Scientist: The target is [ribosomal protein uS5]-alanine N-acetyltransferase from Pseudomonadota, with this sequence: MNPLFPTHGITTERLTLHAAHPRHAQDLQTHLVQNRAYLQPWEPTRDDDFFELGAITQRLEAMAEKTTSGEALHLLILRDDRIIGSCNFSNIVRGAFEACHLGYALDETAQGQGLMRQALSAAIDYVFAEMKLHRIMANYRPENQRSARLLERLGFEREGHARAYLKINGVWADHVLTSLINPTNGDA

The starting nanobody, numbered sequentially along its chain, is: EVQLLESGGGEVQPGGSLRLSCAASGFTLRTYSMSWYRQAPGKQREWVSHIFITGTTLYAESVKGRFTISRDNAKNTLYLQMSSLRAEDTAVYYCARARIGNIRVADVWGQGTLVTVKP

Predicted structure:
């Protein structure tokens, strides 16, 4: 059975992580609009409709449903009650796989303060200890040195190189493949 | 049975150093987030430091730069290296297994070890 994410979120020294929910729609809109240019090079292309409040609300409804069902864990990262980023564990597959993919993004103004490492550490604790997943995969574009350093500091290990892995800004981009193994598995 | 056992407390001069140890039994320490707390005489217990499963560490503002949390997974032991000790650091120090979802809440506690910094 998939555990229910705490209604009050999970807290760290400087941050709170909340499960994505429609109540966050306006705050998420503000965050996405303010960071659009900064995040665009690293994400799939988005049209203007993507940033409209109604569209954001519908996506948050879908994210909340997937989090409840255990298909994903979609988290918003808050500092001082403001959304400063997100982290998303997607493609959760149970049984013989017990793994997921990790994606994340942080406000331009929040960079360089250790905040993402803190947020991801708290989220990974939850995924390993409460959801009991065995393996988390995180993939990044080879030129994304910030992600490379962050994932290394979190203990992710390189496993390979994926050719034409994702289409980003009209171009099929290669990715470096990494993973982190749950230490509670005696075989890890 | 799950247990935490602190040691390494004692009397020290201002500016001195101590290393506290916390031996864990009944569970594998590296699979949990862990914390140190302290309680000075007549005061409420306060959070001091935390280490996540990933190895990321956090510190209370009052101890940043002076204290270092670490662990030795082979010995199943958590440490708190304290340096530049001050009179205000006098307290009973507790090792704790943190509850998932809040670094300031614990579900297993040690008995504590006393650190006294001479006035």
């Amino acid at each position: 059975m998939n555990p229910l994410f705490p209604t009050h979120g999970i807290t760290t020294e400087r941050l709170t992580l909340h499960a994505a929910h429609p109540r966050h729609a306006q705050d998420l809109q503000t965050h996405l609009v303010q960071n659009r240019a900064y995040l665009q090079p690293w994400e799939p292309t988005r049209d203007d409709d993507f940033f409209e409040l109604g569209a954001i609300t519908q996506r948050l409804e879908a994210m909340a449903e997937k989090t409840t069902s255990g298909e994903a864990l979609h988290l918003l990262i808050l500092r001082d009650d403001r959304i400063i980023g997100s982290c998303n564990f997607s493609n959760i597959v149970r049984g013989a796989f017990e793994a997921c993919h990790l994606g994340y993004a942080l406000d331009e103004t929040a960079q360089g303060q250790g905040l993402m490492r803190q947020a991801l550490s708290a989220a990974i604790d939850y995924v390993f200890a409460e959801m009991k997943l065995h393996r988390i995969m995180a993939n990044y574009r080879p030129e994304n040195q910030r992600s490379a350093r962050l994932l290394e500091r979190l203990g992710f290990e390189r496993e390979g190189h994926a050719r034409a892995y994702l289409k980003i800004n009209g171009v099929w981009a290669d990715h470096v493949l990494t993973s982190l193994i749950n230490p509670t598995n005696g075989d890890a | 049975e799950v247990q935490l056992l602190e040691s390494g407390g004692g009397e020290v001069q201002p500016g001195g150093s101590l290393r506290l140890s916390c031996a864990a039994s009944g569970f594998t320490l590296r699979t949990y987030s862990m914390s140190w707390y302290r309680q000075a005489p007549g005061k409420q217990r306060e959070w001091v430091s935390h280490i996540f499963i990933t190895g990321t560490t956090l510190y209370a503002e009052s101890v940043k730069g002076r204290f270092t949390i670490s662990r030795d997974n082979a010995k199943n032991t958590l440490y708190l290296q304290m340096s530049s000790l001050r009179a205000e650091d006098t307290a009973v120090y507790y090792c704790a297994r943190a509850r998932i979802g809040n670094i300031r809440v614990a579900d297993v506690w040690g008995q504590g070890t006393l650190v006294t910094v001479k006035p």

Colleague: All structures and effects of sequence changes here are inferred from a prediction model, not measured.

Scientist: What happens with F52M/G101L in the binder?

Colleague: Phe52 in CDR2 lies against Ser121, Ala122 and Asp125 on a target helix, while Gly101 in CDR3 shares a backbone hydrogen bond with target Thr11. The variant ranks far lower than the parent, meaning the best design so far. No reliable binding pose emerges, and this pair alone cannot show which edit is responsible.

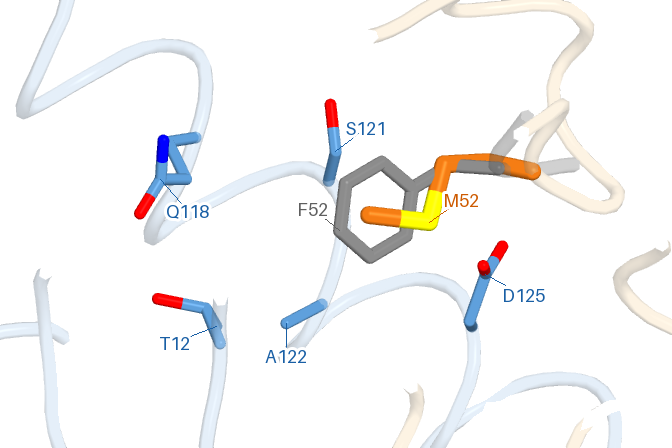
F52M beside target Ser121, Ala122 and Asp125, with the old side chain gray, the new one orange and target residues blue. Dashes in these pictures mark polar contacts in a single prediction; some don't hold up in repeat predictions, and the text doesn't count them.

Scientist: And F52L/I103E?

Colleague: This replaces the same ring, along with Ile103 in CDR3, which touches target Thr12 and Glu13. It underperforms badly in silico, with no dependable pose. Losing the ring may hurt, as may placing a negative charge near target Glu13.

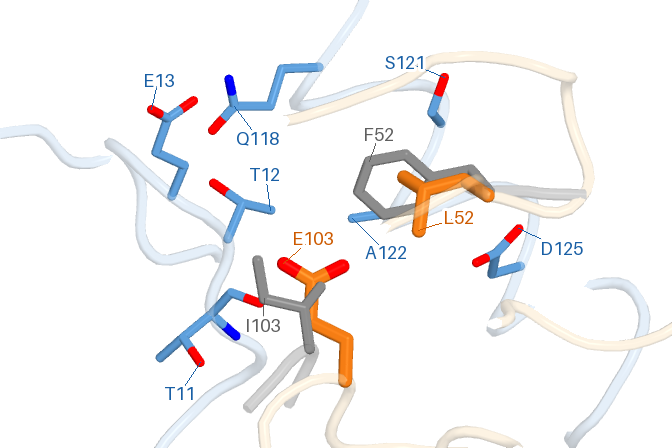
F52L/I103E laid onto the parent's pose, near target Thr12, Glu13, Ser121 and Asp125.

Scientist: What does R30L do in CDR1?

Colleague: Arg30 rests against Pro183 in a target loop. The variant ranks lower. Leu30 touches the same proline, so the contacts don't explain the loss.

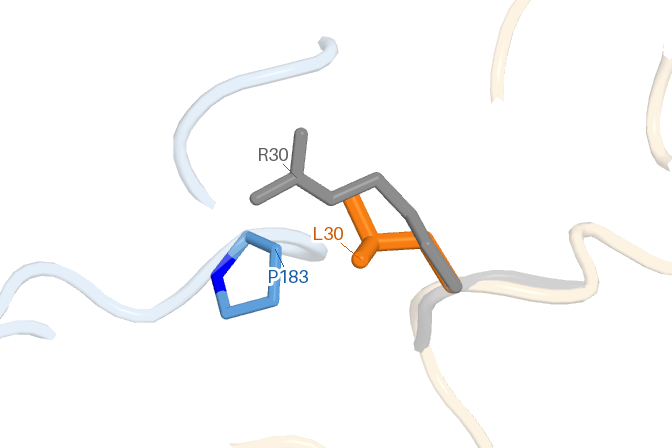
R30L next to target Pro183.

Scientist: How about I53N?

Colleague: Ile53 in CDR2 contacts target Asp125 and Pro183, and its backbone hydrogen bonds to that aspartate. The edit is predicted to destabilize the complex severely, leaving the binder's placement uncertain. Asparagine offers the same backbone, so the likely loss is the hydrophobic side chain.

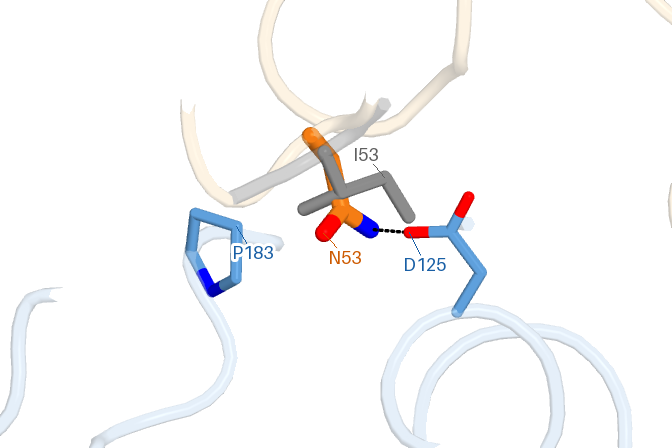
I53N with target Asp125 and Pro183.

Scientist: What about F52R?

Colleague: Phe52 covers the helix surface at target Ser121, Ala122 and Asp125. With arginine there, the design ranks far worse and finds no convincing pose. A salt bridge to the aspartate is conceivable, but a flexible, charged chain is probably a poor substitute for a flat ring over those small residues.

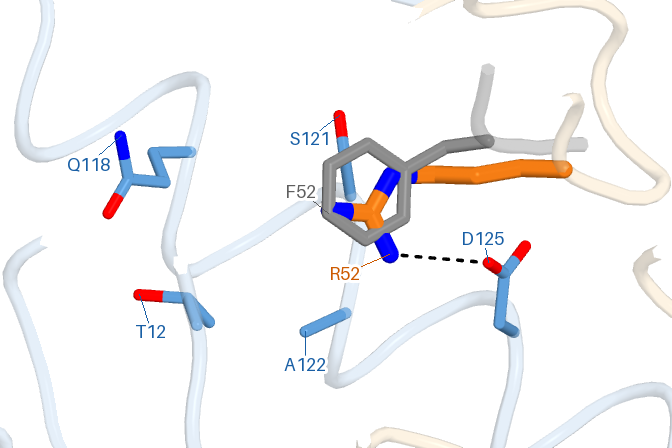
F52R facing target Ser121, Ala122 and Asp125.

Scientist: And F52M by itself?

Colleague: Only the ring against that helix changes, and the variant ranks far lower, again without a trustworthy pose. This edit is therefore enough for a large loss without G101L. Since methionine is nonpolar, hydrophobicity alone seems insufficient here.

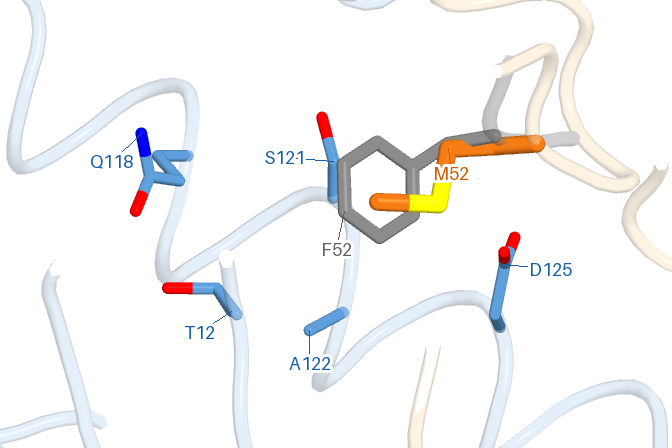
F52M near target Gln118, Ser121, Ala122 and Asp125.

Scientist: How does F52L/I53T fare?

Colleague: Both original residues touch target Asp125, with Phe52 extending to Ser121 and Ala122 and Ile53 to Pro183. The pair heavily underperforms the parent in silico. No new contacts can be read with confidence, though shrinking both neighbors plausibly removes too much nonpolar surface.

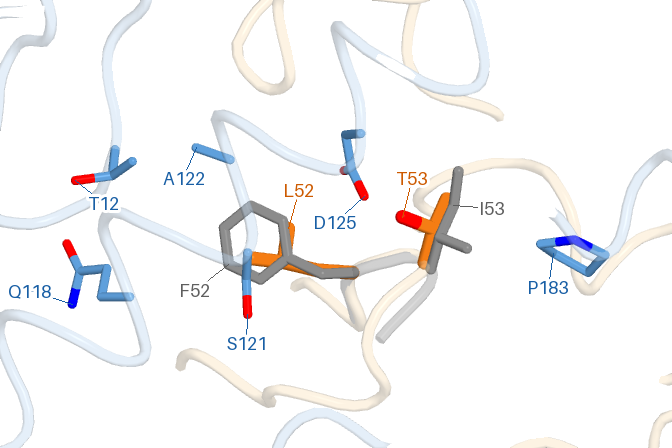
F52L/I53T laid onto the parent's pose, by target Ser121, Asp125 and Pro183.

Scientist: What comes of I53R/I100Y?

Colleague: Ile53 sits by target Asp125 and Pro183, and Ile100 in CDR3 meets target Asp125, Tyr126, Ala129 and Glu130. This variant ranks far worse, and its pose is unresolved. A charge at position 53 is a suspect, given the asparagine result, but the pair doesn't separate the two edits.

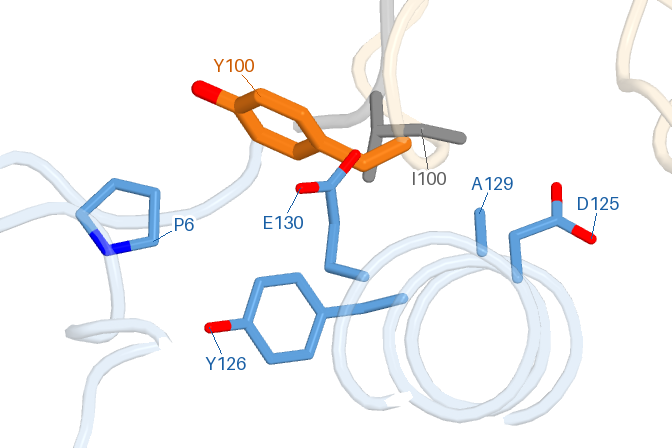
I100Y among target Pro6, Tyr126, Ala129 and Glu130.

Scientist: And F52L/T56F?

Colleague: Besides the ring over the helix, this changes Thr56 in CDR2, which hydrogen bonds to target Arg117 and Ser121. The prediction is a strongly destabilized complex with no settled pose. Phenylalanine lacks threonine's hydroxyl, but every variant carrying F52L has fallen far, so T56F cannot be judged separately. The starting design is still the parent.

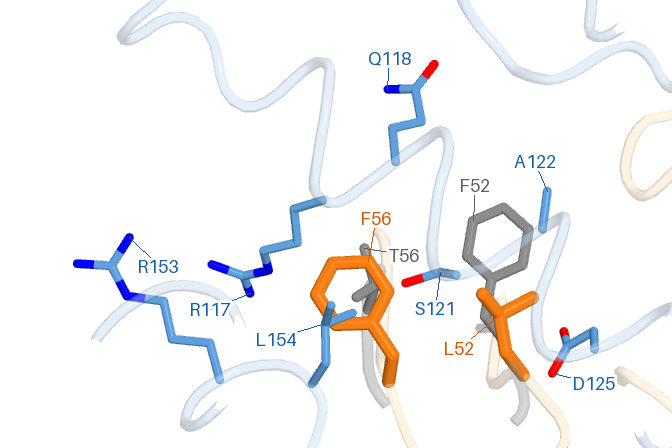
F52L/T56F near target Arg117, Ser121, Asp125 and Leu154.

Scientist: What about I53L/I100Y?

Colleague: These are again the isoleucines flanking target Asp125, one toward Pro183 and the other toward Tyr126, Ala129 and Glu130. The variant ranks higher and becomes the parent.

Leu53 keeps the backbone bond to target Asp125 and now touches target Phe128. Tyr100 lies against target Pro6, Tyr126 and Glu130. Elsewhere, binder Gly101 and Asn102 lose their hydrogen bonds to target Thr11, Asn102 meets target Ile10, and binder Glu61 comes near the like charge of target Glu13. Only position 53 distinguishes this from I53R/I100Y, so leucine is clearly preferred to arginine, probably because it suits the nonpolar surface there.

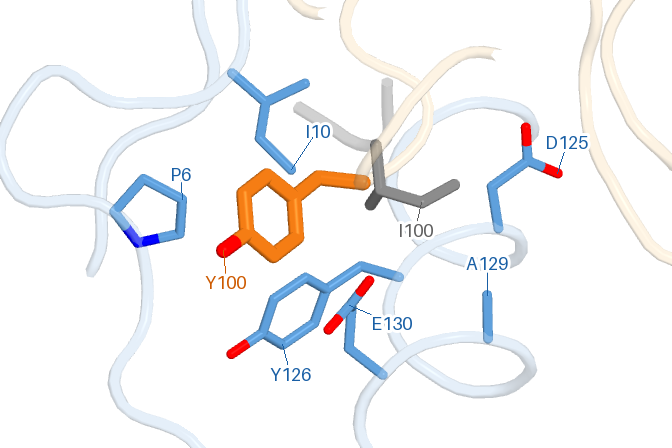
I100Y with target Pro6, Ile10, Tyr126 and Glu130.

Scientist: On that parent, what does F52Y/L58S do?

Colleague: Phe52 still covers target Ser121, Ala122 and Asp125, and Leu58 in CDR2 touches target Thr12, Glu13 and Gln118. The pair outperforms the parent in silico, so both edits carry forward.

Tyr52 retains the ring's contacts, while Ser58 keeps only target Glu13. Binder Trp47 in the framework also reaches that glutamate, binder Thr56 settles against target Ser121, and binder Asn102 bonds to the backbone of target Thr11. Neither edit can take sole credit. Still, tyrosine is accepted where methionine, arginine and the leucine combinations are not, which suggests that position 52 needs an aromatic ring.

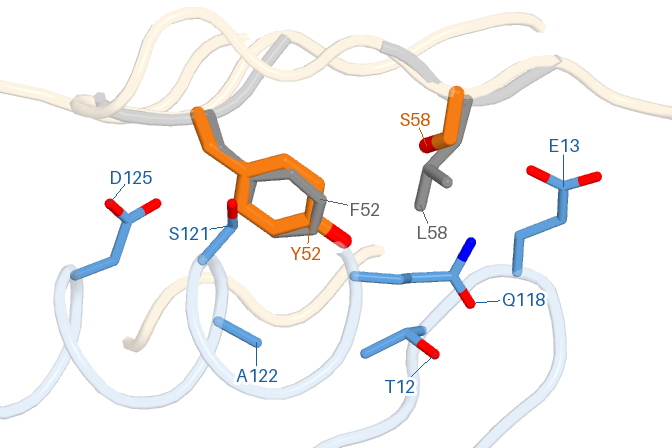
F52Y/L58S with target Glu13, Gln118, Ser121 and Asp125.

Scientist: How does T54H/R99N compare?

Colleague: Thr54 in CDR2 hydrogen bonds to target Ser121 and nestles against target Ile124 and Leu154. Arg99 in CDR3 forms a salt bridge with target Glu130. Changing both ranks far lower.

His54 gains hydrogen bonds to target Asp125 and contact with Phe128, but gives up the Ser121 bond and Leu154. Asn99 has no consistent partner, and binder Thr56 loses its hold on target Arg117. The larger histidine may displace CDR2, the missing salt bridge may matter, or both.

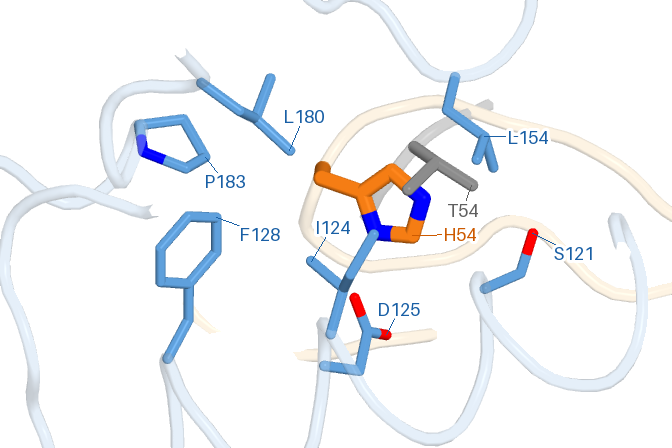
T54H among target Ser121, Ile124, Asp125, Phe128 and Leu154.

Scientist: What if Y100I restores the original residue?

Colleague: In this parent, Tyr100 touches target Pro6, Ile10, Tyr126 and Glu130. The reversal is predicted to destabilize the complex greatly. Ile100 reaches only target Ala129 and Glu130. Binder Leu53 also parts from target Phe128, binder Asn102 from target Ile10, and binder Arg99 loses its salt bridge. This isolates the value of tyrosine in the current design: its long ring probably ties the target's N-terminal loop to the helix and steadies nearby contacts.

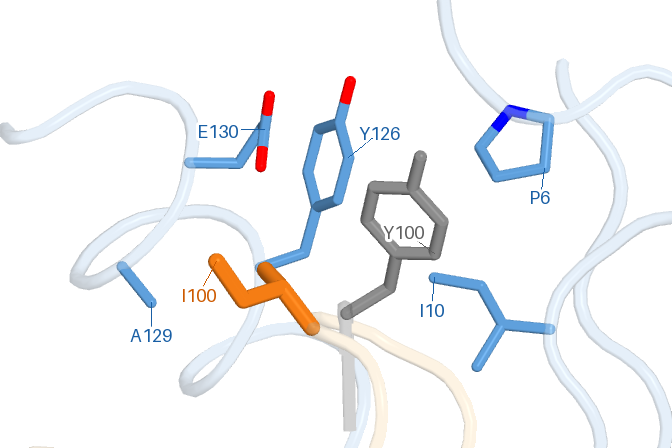
Y100I beside target Pro6, Ile10, Tyr126, Ala129 and Glu130.

Scientist: And T54Q?

Colleague: Thr54 has its hydrogen bond to target Ser121 and its contacts with Ile124 and Leu154. Glutamine ranks worse. It only grazes those residues, and binder Thr56 loses its bond to target Arg117. New contacts, including a salt bridge from binder Arg30 to target Asp187, don't compensate. Both this and the histidine variant disturb Thr56, suggesting that the site fits a short side chain.

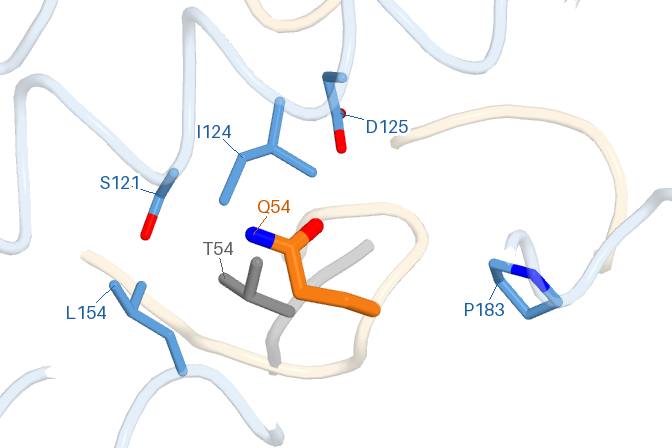
T54Q near target Ser121, Ile124 and Leu154.

Scientist: What about Y100R/N102I?

Colleague: Tyr100 spans target Pro6, Ile10, Tyr126 and Glu130, while Asn102 in CDR3 touches target Ile10 and bonds to the backbone of target Gly9 and Thr11. In silico, the variant underperforms by a wide margin.

Arg100 makes a salt bridge with target Glu130, but binder Arg99 loses its own, and the ring's other contacts vanish. Ile102 stays against target Ile10 without the hydrogen bonds, and binder Ile103 loses its backbone bond to target Thr11. Either edit could account for the drop.

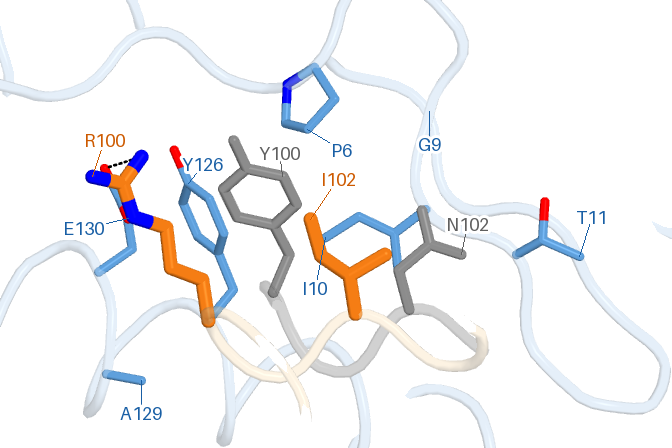
Y100R/N102I with target Pro6, Gly9, Ile10, Thr11 and Glu130.

Scientist: How does S33G/G101T do?

Colleague: Ser33 in CDR1 hydrogen bonds to target Asp125, and Gly101 only brushes target Ile10, Thr11, Ala122 and Asp125. This ranks far worse than the parent. Gly33 loses the hydrogen bond. Thr101 gains contact with target Pro6 and a backbone bond to Thr11, but binder Tyr100 and Asn102 leave target Ile10, and binder Arg99's salt bridge breaks. The missing hydroxyl and a reshaped CDR3 are both plausible causes.

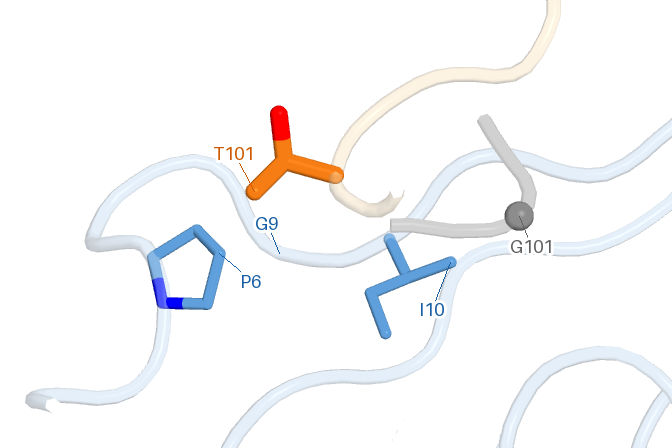
G101T near target Pro6, Gly9 and Ile10, with the parent laid onto the variant's pose.

Scientist: What does N102D do?

Colleague: Asn102 lies against target Ile10 and bonds to the backbone on either side, at Gly9 and Thr11. The edit is predicted to stabilize the complex, and this variant becomes the parent. Asp102 keeps the Thr11 backbone bond and touches both Ile10 and Thr11, while binder Arg104 gains a hydrogen bond to that threonine. Aspartate has nearly the same shape as asparagine, and its charge may make it a better acceptor or help position the arginine.

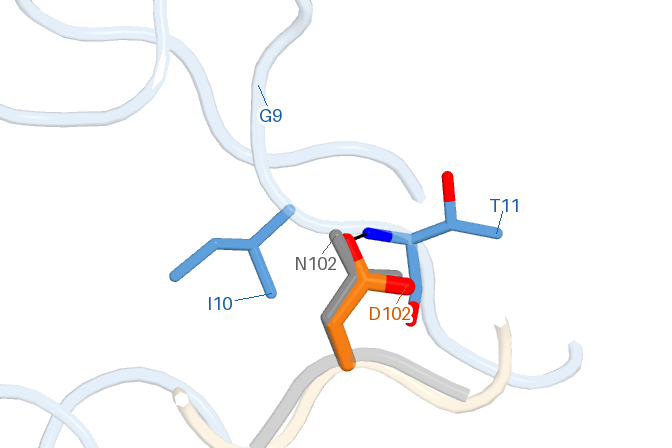
N102D beside target Gly9, Ile10 and Thr11.

Scientist: And G101L on its own?

Colleague: Gly101 has only faint contact with target Ile10, Thr11, Ala122 and Asp125. Leucine ranks far lower. It reaches target Pro6 and Tyr126 and makes a backbone bond to Thr11, but binder Tyr100 loses that proline and binder Arg99 loses its salt bridge to target Glu130. As in the threonine variant, a side chain here seems to gain contacts at its neighbors' expense.

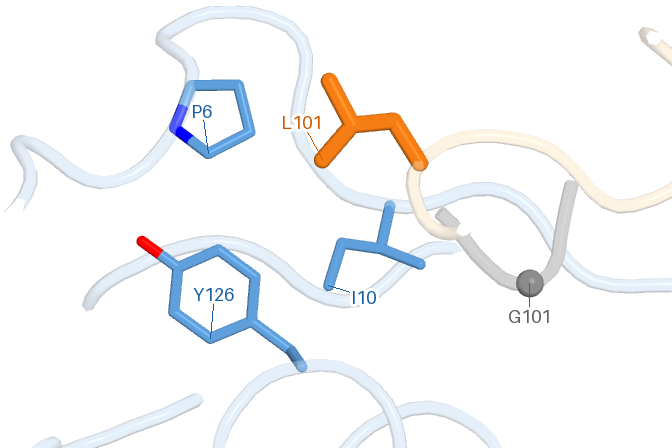
G101L near target Pro6, Ile10 and Tyr126, with the parent laid onto the variant's pose.

Scientist: Which design is best overall?

Colleague: The one carrying F52Y/I53L/L58S/I100Y/N102D ranks far better than the start and has a confidently predicted interface. Its sequence is: EVQLLESGGGEVQPGGSLRLSCAASGFTLRTYSMSWYRQAPGKQREWVSHIYLTGTTSYAESVKGRFTISRDNAKNTLYLQMSSLRAEDTAVYYCARARYGDIRVADVWGQGTLVTVKP

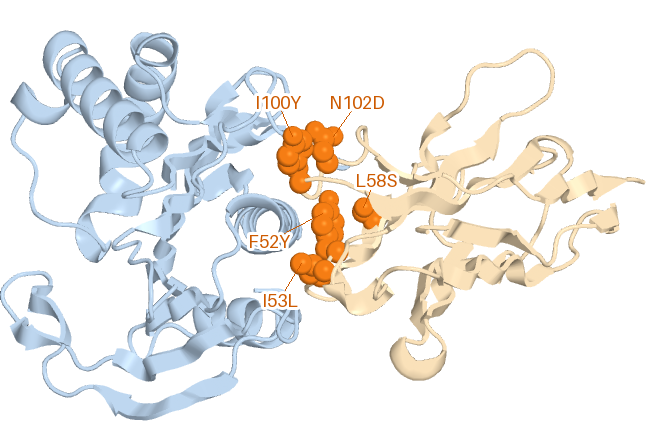
The final complex, with the target pale blue, the binder pale orange and side chains that differ from the start as orange spheres.

Scientist: So what does this target want from a binder?

Colleague: The predictions favor a binder that covers the target helix from Arg117 to Glu130 while holding the loop from Pro6 to Glu13. On the helix, they favor an aromatic ring at binder position 52, an aliphatic residue such as leucine at 53, and a small threonine at 54 bonding to target Ser121. Binder Ser33 and Thr56 add hydrogen bonds and Arg99 a salt bridge, and serine is accepted at 58, though no variant isolates these.

In CDR3, they favor tyrosine at 100 to span helix and loop, glycine at 101 to leave its neighbors room, and aspartate at 102 against the loop's backbone. They disfavor losing the ring at 52 or 100, polar or charged residues at 53, longer side chains at 54, added bulk at 101, and leucine in place of Arg30. Several lower-ranking variants gain contacts, so an edit is best judged by what it displaces as well as by what it adds.